A Greasy Groove With a Charged Rim: Fitting a Nanobody to a Two-Helix Surface

Some protein surfaces offer a binder no deep pocket, only a mixed patch of chemistry. The site here lies on a UPF0033 domain-containing protein from Piscirickettsiaceae, and it is built mostly from two helical stretches and a short loop. Its middle is greasy, with valine, isoleucine, methionine and an exposed tryptophan. Around that lie glutamines, an asparagine, an arginine and an aspartate, polar groups that lose water when covered and need something in return. A binder has to satisfy both kinds of surface at once. The binder is a nanobody, a single antibody domain that makes contact mainly through three loops, CDR1, CDR2 and CDR3.

Structures and outcomes alike are computed here, and no experiment has checked any of them.

Target sequence: MTPTDNTDQNANPLFVDARGLKCPMPVIKLQQAIRQLKNGSEIASKTSRDTCQIIMACTDAGAPKDIESWCRVNRHTFLGCEPADDGYQCRIEVTL
Starting nanobody: EVQLVESGGGLVQAGGSLRLSCVASGISISDKILAWYRQPPGNERDWVATILAESPYYADSVKGRFTVSRDNAKNTLYLQMNSLEPEDTATYYCWDVNRDIWGQGTLVTVSS

The predicted pose of the binder on its target:
Amino acid sequence: MTPTDNTDQNANPLFVDARGLKCPMPVIKLQQAIRQLKNGSEIASKTSRDTCQIIMACTDAGAPKDIESWCRVNRHTFLGCEPADDGYQCRIEVTL
Amino acid sequence: EVQLVESGGGLVQAGGSLRLSCVASGISISDKILAWYRQPPGNERDWVATILAESPYYADSVKGRFTVSRDNAKNTLYLQMNSLEPEDTATYYCWDVNRDIWGQGTLVTVSS
């Protein structure tokens, strides 16, 4: 029996917690999370091409710049970073 | 078949230099996070350097002596190692972080 995954456009954003990590480790953690999302879901291979939003919490002041640069190179959409508590919350849209 | 193949290791005297290469085949490295790790004899793998987009990052123990770079046209990651010391003796591995693919490693031995 094959599981039916009815994932649609309203899936909640994935949260990645990289608070306390120094560059480049926040971006490495983000990439690992994206790899697990792609491998574990198989959604992109069974449904129409979709995107997924990721919210990343970070505290290293260099992390927003690294995340933006990483998005540009990997053709993901950098939606911005906002101050939050003792750091930043950055929002990214990843194409699957 | 997707592969990363390191080369350029060997025996070198302390104070010398080596340039390691990691050639990718079956994939492009141009939009990937690439890293060098090393495993000293009898020890765990240690992070050495990462190139992320246009920015290099280094472990404190190699900063100022090692330089990581990428040549997208040759699909190759490089590690220039200067002022080598015996504690740099290790097998050096490249890692495509995006795909979680490791090379087989190249041995660097630094003699006193």
């Amino acid at each position: 029996m094959t599981p039916t995954d009815n994932t649609d456009q309203n899936a909640n954003p994935l949260f990645v917690d990289a608070r306390g990590l120094k560059c480049p480790m926040p971006v490495i953690k983000l990439q690992q999370a994206i790899r697990q999302l792609k491998n574990g879901s198989e959604i992109a291979s069974k449904t129409s091409r979709d995107t997924c939003q990721i919210i990343m919490a970070c505290t290293d002041a260099g992390a927003p710049k690294d995340i933006e640069s990483w998005c540009r190179v990997n053709r993901h959409t950098f939606l911005g970073c906002e101050p939050a508590d003792d750091g930043y919350q950055c929002r990214i849209e990843v194409t699957l | 078949e997707v592969q990363l193949v390191e080369s350029g290791g060997g025996l070198v005297q302390a104070g010398g230099s080596l340039r390691l290469s990691c050639v990718a085949s079956g994939i492009s490295i141009s939009d990937k996070i690439l890293a060098w790790y090393r495993q000293p004899p009898g020890n765990e793998r240690d992070w050495v350097a990462t190139i992320l987009a246009e920015s290099p990052y280094y472990a404190d123990s190699v900063k100022g002596r090692f330089t990581v770079s990428r040549d997208n046209a040759k699909n190759t990651l490089y590690l220039q190692m200067n002022s080598l010391e015996p504690e740099d003796t290790a097998t050096y591995y490249c890692w495509d972080v995006n795909r979680d693919i490791w090379g087989q490693g190249t041995l660097v031995t630094v003699s006193s």

Residues are numbered straight along each chain, not by an antibody scheme. In the starting model, Ile33 in CDR1 and Leu52 in CDR2 cover the greasy middle: Ile33 meets target Val27, Ile28, Gln31 and Trp70, and Leu52 meets Val27 and Trp70. Tyr57 in CDR2 rests against target Cys23 and Pro24 and hydrogen-bonds to Asp66. Thr50 and the framework residue Trp47 also cover Pro24. In CDR3, Val97 touches Ile28 and Gln31, Asn98 hydrogen-bonds to Gln31 and Asn74, and Asp100 lies against Arg35. Each design below changes two residues of the working design, the best one so far.

The first design carries serine 30 to alanine and isoleucine 33 to tyrosine, both in CDR1. It is predicted to impair binding, so the starting nanobody remains the working design. Ser30 has no lasting contact to lose, while Ile33 sits in the greasy middle. The variant has no reliable modelled placement, but a larger side chain with a polar hydroxyl may suit that spot poorly.

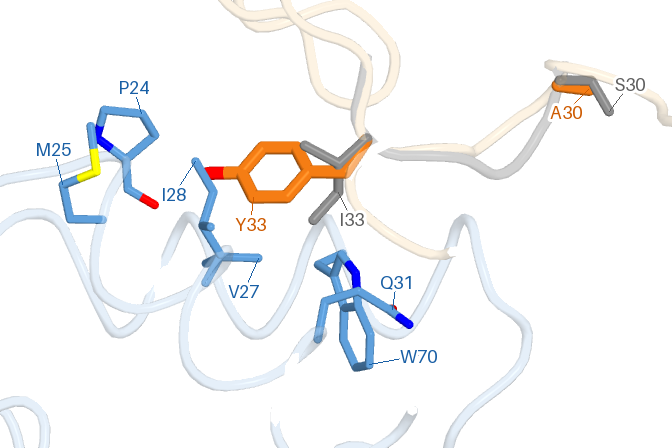
Isoleucine 33 to tyrosine and serine 30 to alanine, laid onto the earlier design's pose near target Val27, Ile28, Gln31 and Trp70, with old side chains gray, new ones orange and target residues blue. In every panel, a dashed line is a polar contact in that particular model; only those that persist from model to model count as bonds in the text.

Next come serine 30 to phenylalanine and leucine 52 to tyrosine. Together they are predicted to impair binding, and the working design is unchanged. Leu52 lies on target Val27 and Trp70, where a compact, fully apolar side chain fits the surroundings. Tyrosine is bulkier and partly polar, a plausible drawback, though the model gives no dependable position for either new residue.

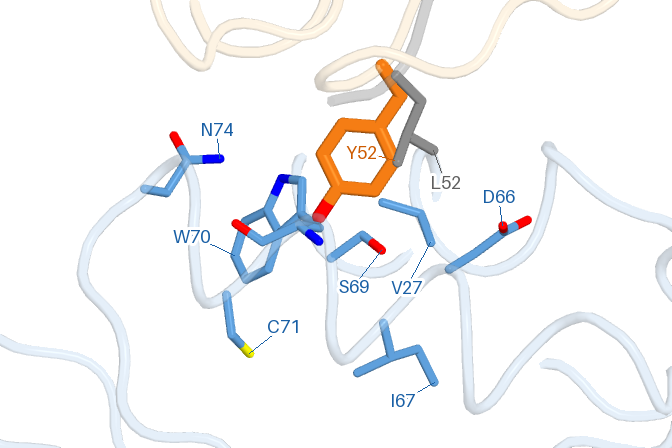
Leucine 52 to tyrosine, laid onto the earlier design's pose near target Val27, Asp66 and Trp70.

Another design pairs aspartate 31 to asparagine in CDR1 with alanine 53 to leucine in CDR2. This pair is predicted to improve binding and becomes the working design. Residue 31 keeps its contact with target Val73 but sheds its negative charge. At 53, alanine only grazes Val73, whereas leucine covers Ser69, Trp70 and Val73. The added apolar surface probably helps, although the two mutations are not separated. Neighbouring Leu52 also gains contact with Asp66.

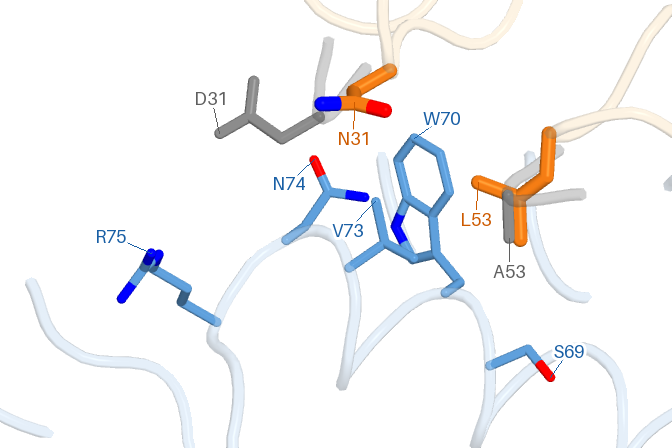
Alanine 53 to leucine and aspartate 31 to asparagine, near target Ser69, Trp70, Val73 and Asn74.

Isoleucine 33 to valine is then combined with tryptophan 95 to arginine in CDR3. The design is predicted to impair binding severely, and the working design stays. Trp95 rests on target Ile28, close to where Ile33 makes its own contacts. Valine is a mild trim, but arginine brings a positive charge to a greasy neighbour, which may be the costlier change. No trustworthy placement is available to test that reading.

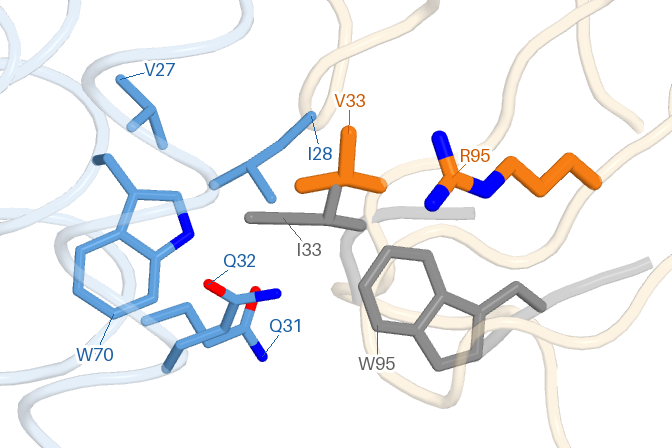
Isoleucine 33 to valine and tryptophan 95 to arginine, near target Val27, Ile28, Gln31, Gln32 and Trp70.

With isoleucine 33 to leucine and tyrosine 57 to serine, binding is again predicted to be severely impaired, and nothing is carried forward. Leucine is about as large and greasy as isoleucine. Serine, by contrast, has no ring to lay against target Cys23 and Pro24, and it is much shorter than the tyrosine that bonds to Asp66. The tyrosine loss is the likelier problem, but the pair cannot prove it, and the modelled placement is unreliable.

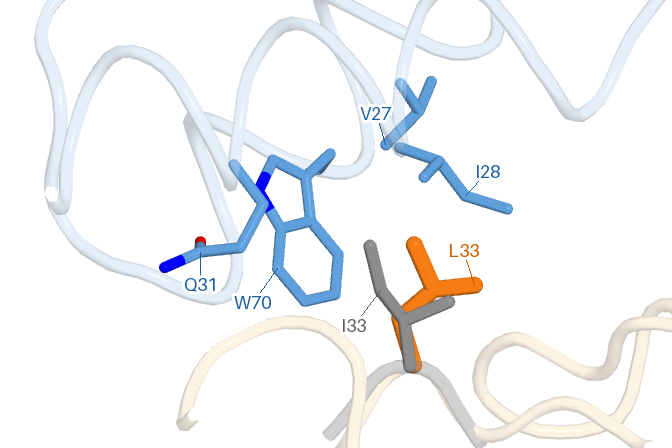
Isoleucine 33 to leucine, laid onto the earlier design's pose near target Val27, Ile28, Gln31 and Trp70.

The following design has threonine 50 to histidine and tryptophan 95 to alanine. It is predicted to impair binding severely, so the working design holds. Thr50 is a small residue against target Pro24, and histidine is larger and more polar. Alanine at 95 removes most of the aromatic surface that covers Ile28. Either could hurt, and without a confident placement the blame cannot be divided.

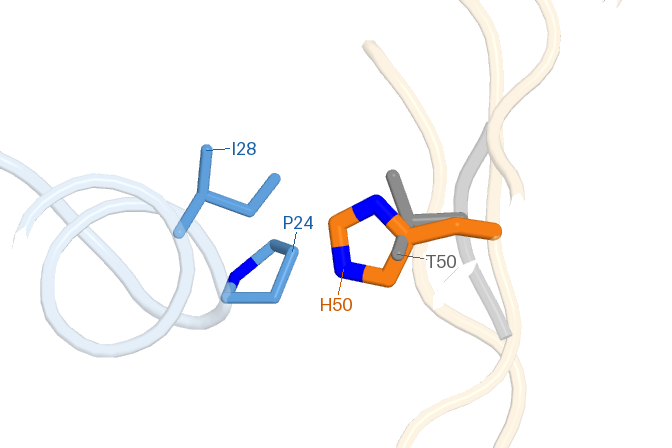
Threonine 50 to histidine, laid onto the earlier design's pose near target Pro24 and Ile28.

Isoleucine 33 to phenylalanine comes with arginine 99 to tryptophan in CDR3. Predicted binding is severely impaired, and the working design is kept. Phenylalanine is greasy enough for the site around target Val27, Ile28, Gln31 and Trp70, so its size and flat shape are the more likely difficulty there. Arg99 makes only a glancing contact with Arg35, so little is lost with it, though a bulky tryptophan could cause trouble of its own.

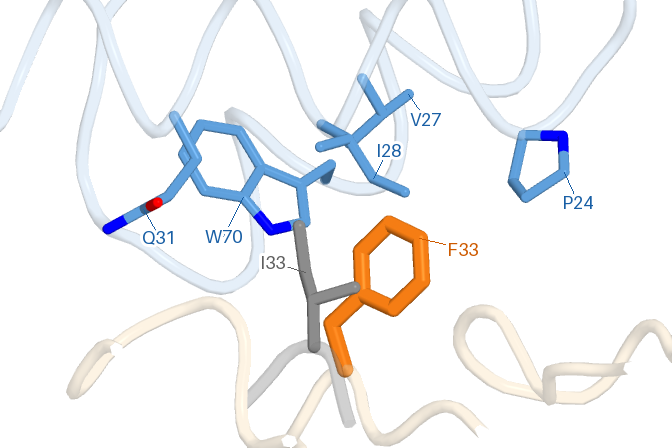
Isoleucine 33 to phenylalanine, near target Pro24, Val27, Ile28, Gln31 and Trp70.

Two neighbours in CDR3 change next: asparagine 98 to arginine and arginine 99 to tyrosine. The pair is predicted to impair binding, and the working design stands. Asn98 touches target Gln31 and Trp70 and hydrogen-bonds to Gln31; arginine keeps only the contact with Gln31. Tyr99 finds no lasting partner, and Ile33 loses its touch on Gln31. A new positive charge near target Arg35 may add to the cost.

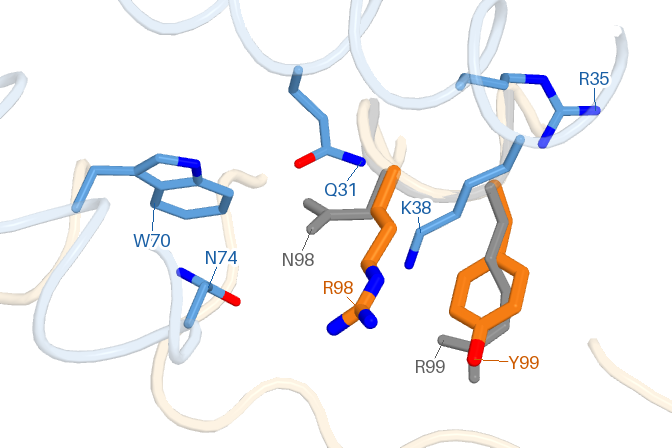
Asparagine 98 to arginine and arginine 99 to tyrosine, near target Gln31, Arg35, Trp70 and Asn74.

Asparagine 31 to glycine is joined by tyrosine 57 to phenylalanine. This design is predicted to impair binding, so neither mutation is kept. Phenylalanine still covers target Cys23 and Pro24 but, lacking the hydroxyl, loses the hydrogen bond to Asp66. Gly31 gives up its contact with Val73 and bonds to Asn74 through its backbone. Asn98 also gains a bond to Asn74, while Ile33 loses Gln31. An unpaired Asp66 is a reasonable explanation, with glycine a possible contributor.

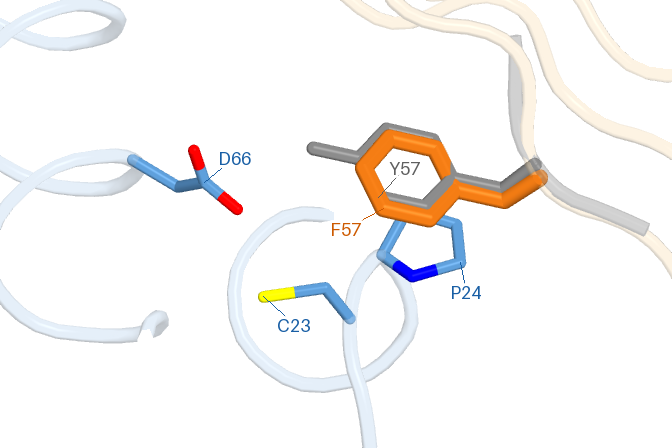
Tyrosine 57 to phenylalanine, near target Cys23, Pro24 and Asp66.

Lysine 32 to asparagine in CDR1 and serine 55 to lysine in CDR2 form the next pair. They are predicted to improve binding, and the result is the new working design. Ser55 has no lasting contact, whereas Lys55 forms a salt bridge with target Asp66, despite sitting near the like-charged Lys65. Residue 32 merely brushes Trp70 before and after. Asn98 loses its bond to Gln31, so the new charge pairing is the likely source of the gain.

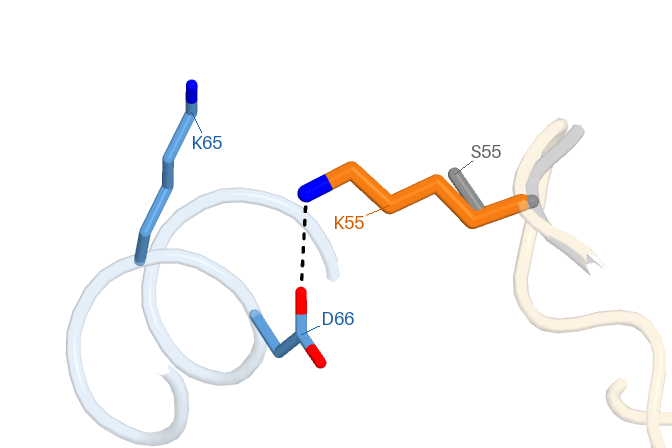
Serine 55 to lysine, near target Lys65 and Asp66.

Now isoleucine 33 to leucine is tried with glutamate 54 to threonine. Predicted binding is about the same, and the working design is left as it was. Leu33 keeps the contacts with target Val27, Ile28 and Trp70, which fits its similar size and greasiness. Residue 54 touches nothing lasting in either form. Small losses appear elsewhere, at Asn31 with Val73 and at Asn98 with Trp70.

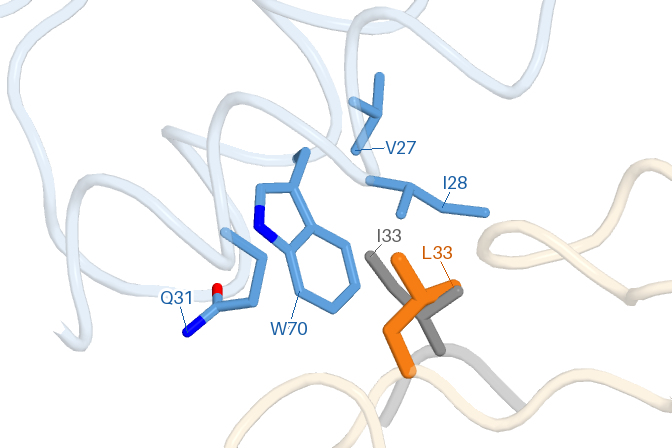
Isoleucine 33 to leucine, near target Val27, Ile28, Gln31 and Trp70.

Leucine 52 to histidine and tyrosine 57 to asparagine both fall in CDR2. Together they are predicted to impair binding severely, and the working design is retained. Leu52 covers target Val27, Asp66 and Trp70, while Tyr57 covers Cys23 and Pro24 and bonds to Asp66. Both replacements are more polar than the residues they replace, a poor match for the greasy part of this surface. The model offers no firm placement for them.

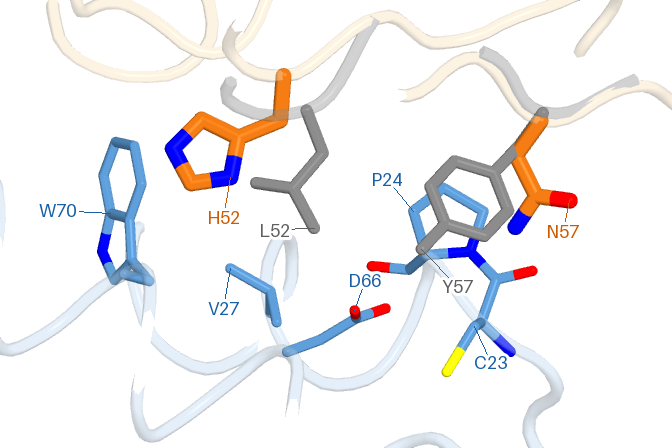
Leucine 52 to histidine and tyrosine 57 to asparagine, laid onto the earlier design's pose near target Cys23, Pro24, Val27, Asp66 and Trp70.

In another design, asparagine 32 becomes aspartate and arginine 99 becomes proline. Binding is predicted to be impaired, and the working design does not change. Both positions have only slight contacts, with target Trp70 and Arg35 respectively, and both lose them. Leu53 and Asn98 also come away from Trp70, although Asn98 gains a hydrogen bond to Arg35. Proline's rigidity may disturb the loop, but the contacts do not settle which mutation matters.

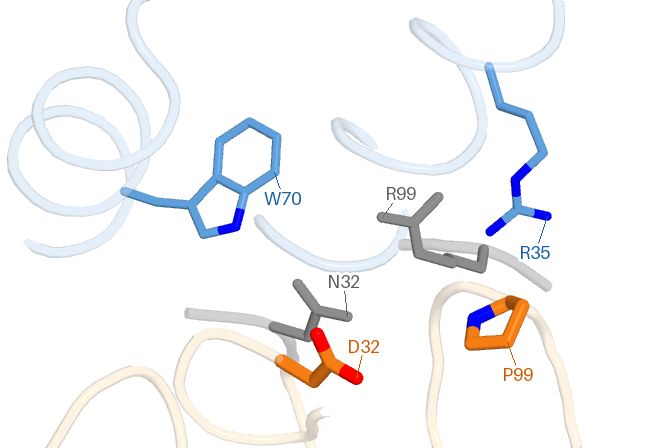
Arginine 99 to proline and asparagine 32 to aspartate, near target Arg35 and Trp70.

Leucine 53 to methionine is paired with asparagine 98 to alanine. The outcome is a severe predicted impairment of binding, and the working design remains. Met53 keeps target Ser69 but loses Trp70 and Val73. Ala98 keeps Gln31 but loses Trp70 and the bond from its backbone to Arg35. Ile33 lets go of Val27 and Ile28, and Asn31 of Val73; new touches from Leu52 on Pro24 and Trp95 on Gln32 do not make up for this. Alanine's small size may be part of the reason.

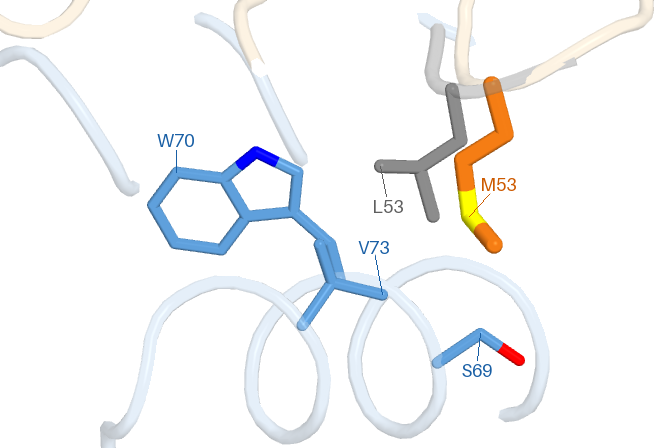
Leucine 53 to methionine, near target Ser69, Trp70 and Val73.

Isoleucine 33 to tyrosine returns, this time with asparagine 98 to threonine. Predicted binding is severely impaired, and the working design carries on. Residue 33 again trades a purely greasy side chain for a larger one with a hydroxyl, beside target Val27, Ile28 and Trp70. Threonine is also smaller than the asparagine that reaches Gln31 and Trp70. No confident placement shows which change weighs more.

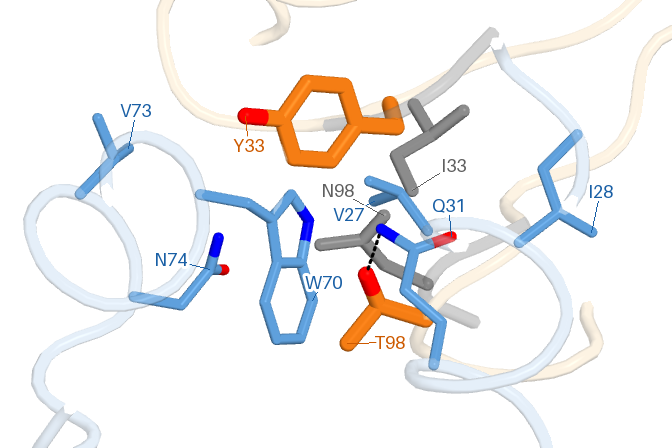
Isoleucine 33 to tyrosine and asparagine 98 to threonine, near target Val27, Ile28, Gln31, Trp70, Val73 and Asn74.

Leucine 52 to asparagine and tyrosine 57 to methionine alter CDR2 once more. The pair is predicted to impair binding severely, so the working design is untouched. Asparagine puts a polar group where Leu52 meets target Val27 and Trp70. Methionine is greasy but cannot replace the hydroxyl that serves Asp66. Both are sensible suspects, and the variant's own contacts cannot be read with confidence.

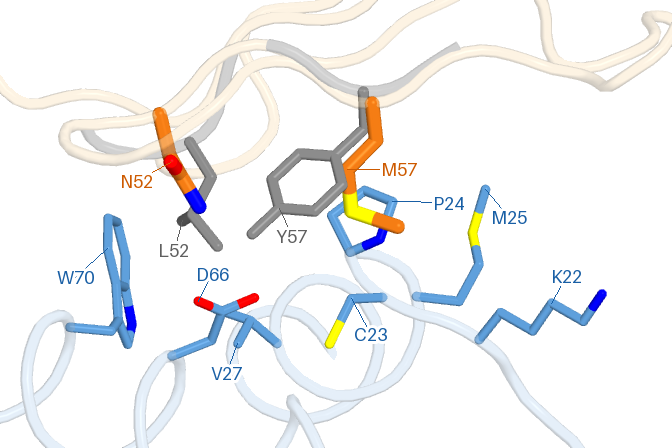
Tyrosine 57 to methionine and leucine 52 to asparagine, laid onto the earlier design's pose near target Cys23, Pro24, Val27, Asp66 and Trp70.

Isoleucine 33 to arginine is combined with threonine 50 to isoleucine. This too is predicted to impair binding severely, and the working design is preserved. Arginine would place a charge against target Val27, Ile28 and Trp70, which is probably the heavier fault. Isoleucine at 50 is greasy but bulkier than the threonine on Pro24, and its share is unclear because the placement is uncertain.

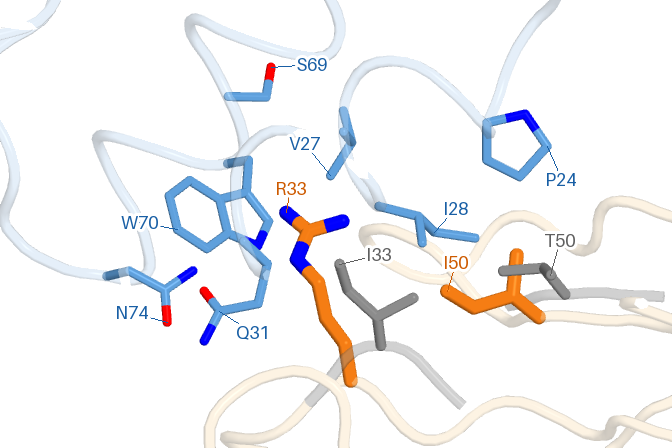
Isoleucine 33 to arginine and threonine 50 to isoleucine, near target Pro24, Val27, Ile28, Gln31 and Trp70.

Asparagine 98 to phenylalanine and arginine 99 to tyrosine bring CDR3 two aromatic residues. The design is predicted to improve binding and becomes the working design. Phe98 touches the same target residues as Asn98, Gln31 and Trp70, and keeps the backbone bond to Arg35. Tyr99 still only skims Arg35, and Ile33 loses Val27. The contact list therefore does not explain the gain; more aromatic surface beside Trp70 is a plausible reason.

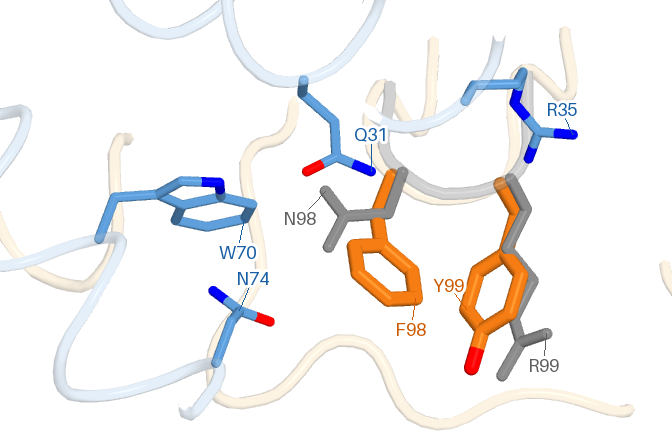
Asparagine 98 to phenylalanine and arginine 99 to tyrosine, near target Gln31, Arg35, Trp70 and Asn74.

That design is the best overall, and it is predicted to bind far better than the starting nanobody. It carries six mutations: asparagine at 31 and 32, leucine at 53, lysine at 55, phenylalanine at 98 and tyrosine at 99. Confidence in its modelled interface is only moderate.

Final nanobody: EVQLVESGGGLVQAGGSLRLSCVASGISISNNILAWYRQPPGNERDWVATILLEKPYYADSVKGRFTVSRDNAKNTLYLQMNSLEPEDTATYYCWDVFYDIWGQGTLVTVSS

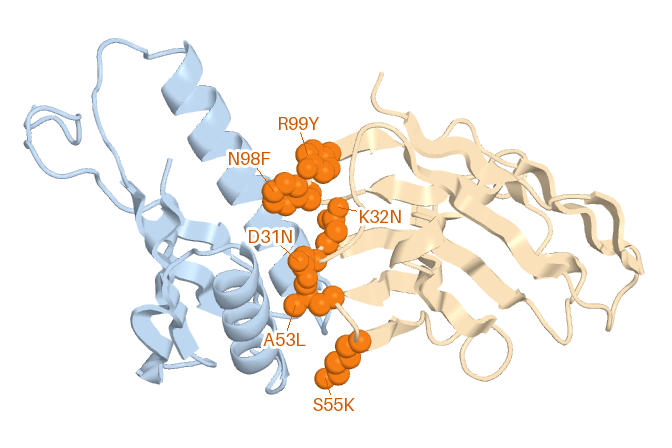
The whole final complex, with the target pale blue, the nanobody pale orange and the side chains that differ from the start shown as orange spheres.

What does this target want from a binder? Over the greasy middle, the predictions favor a mid-sized, purely apolar side chain at position 33. Isoleucine serves, leucine appears equivalent in one pairing, and every design with tyrosine, phenylalanine, valine or arginine there fares worse, always alongside a second mutation. Position 52 looks similar: leucine stays, and designs with tyrosine, histidine or asparagine lose out. Leucine at 53 adds cover over target Trp70 and Val73, and methionine appears in a much weaker design.

At the rim, target Asp66 seems to reward partners. Tyrosine 57 offers both a ring for Cys23 and Pro24 and a hydroxyl for Asp66, and no design that replaces it with serine, phenylalanine, asparagine or methionine does as well. Lysine 55 adds a matching positive charge. Threonine 50 and tryptophan 95 are best left alone on present evidence, though neither has been changed by itself.

In CDR3, phenylalanine 98 is favored beside Trp70 and Gln31, while arginine, alanine and threonine appear only in weaker designs. Tyrosine 99 depends on its company, losing with arginine 98 and winning with phenylalanine 98. The things to avoid are charge or extra polarity over the greasy middle, and losing the partners of Asp66. Because mutations came in pairs, these are leanings to test one at a time, not settled rules.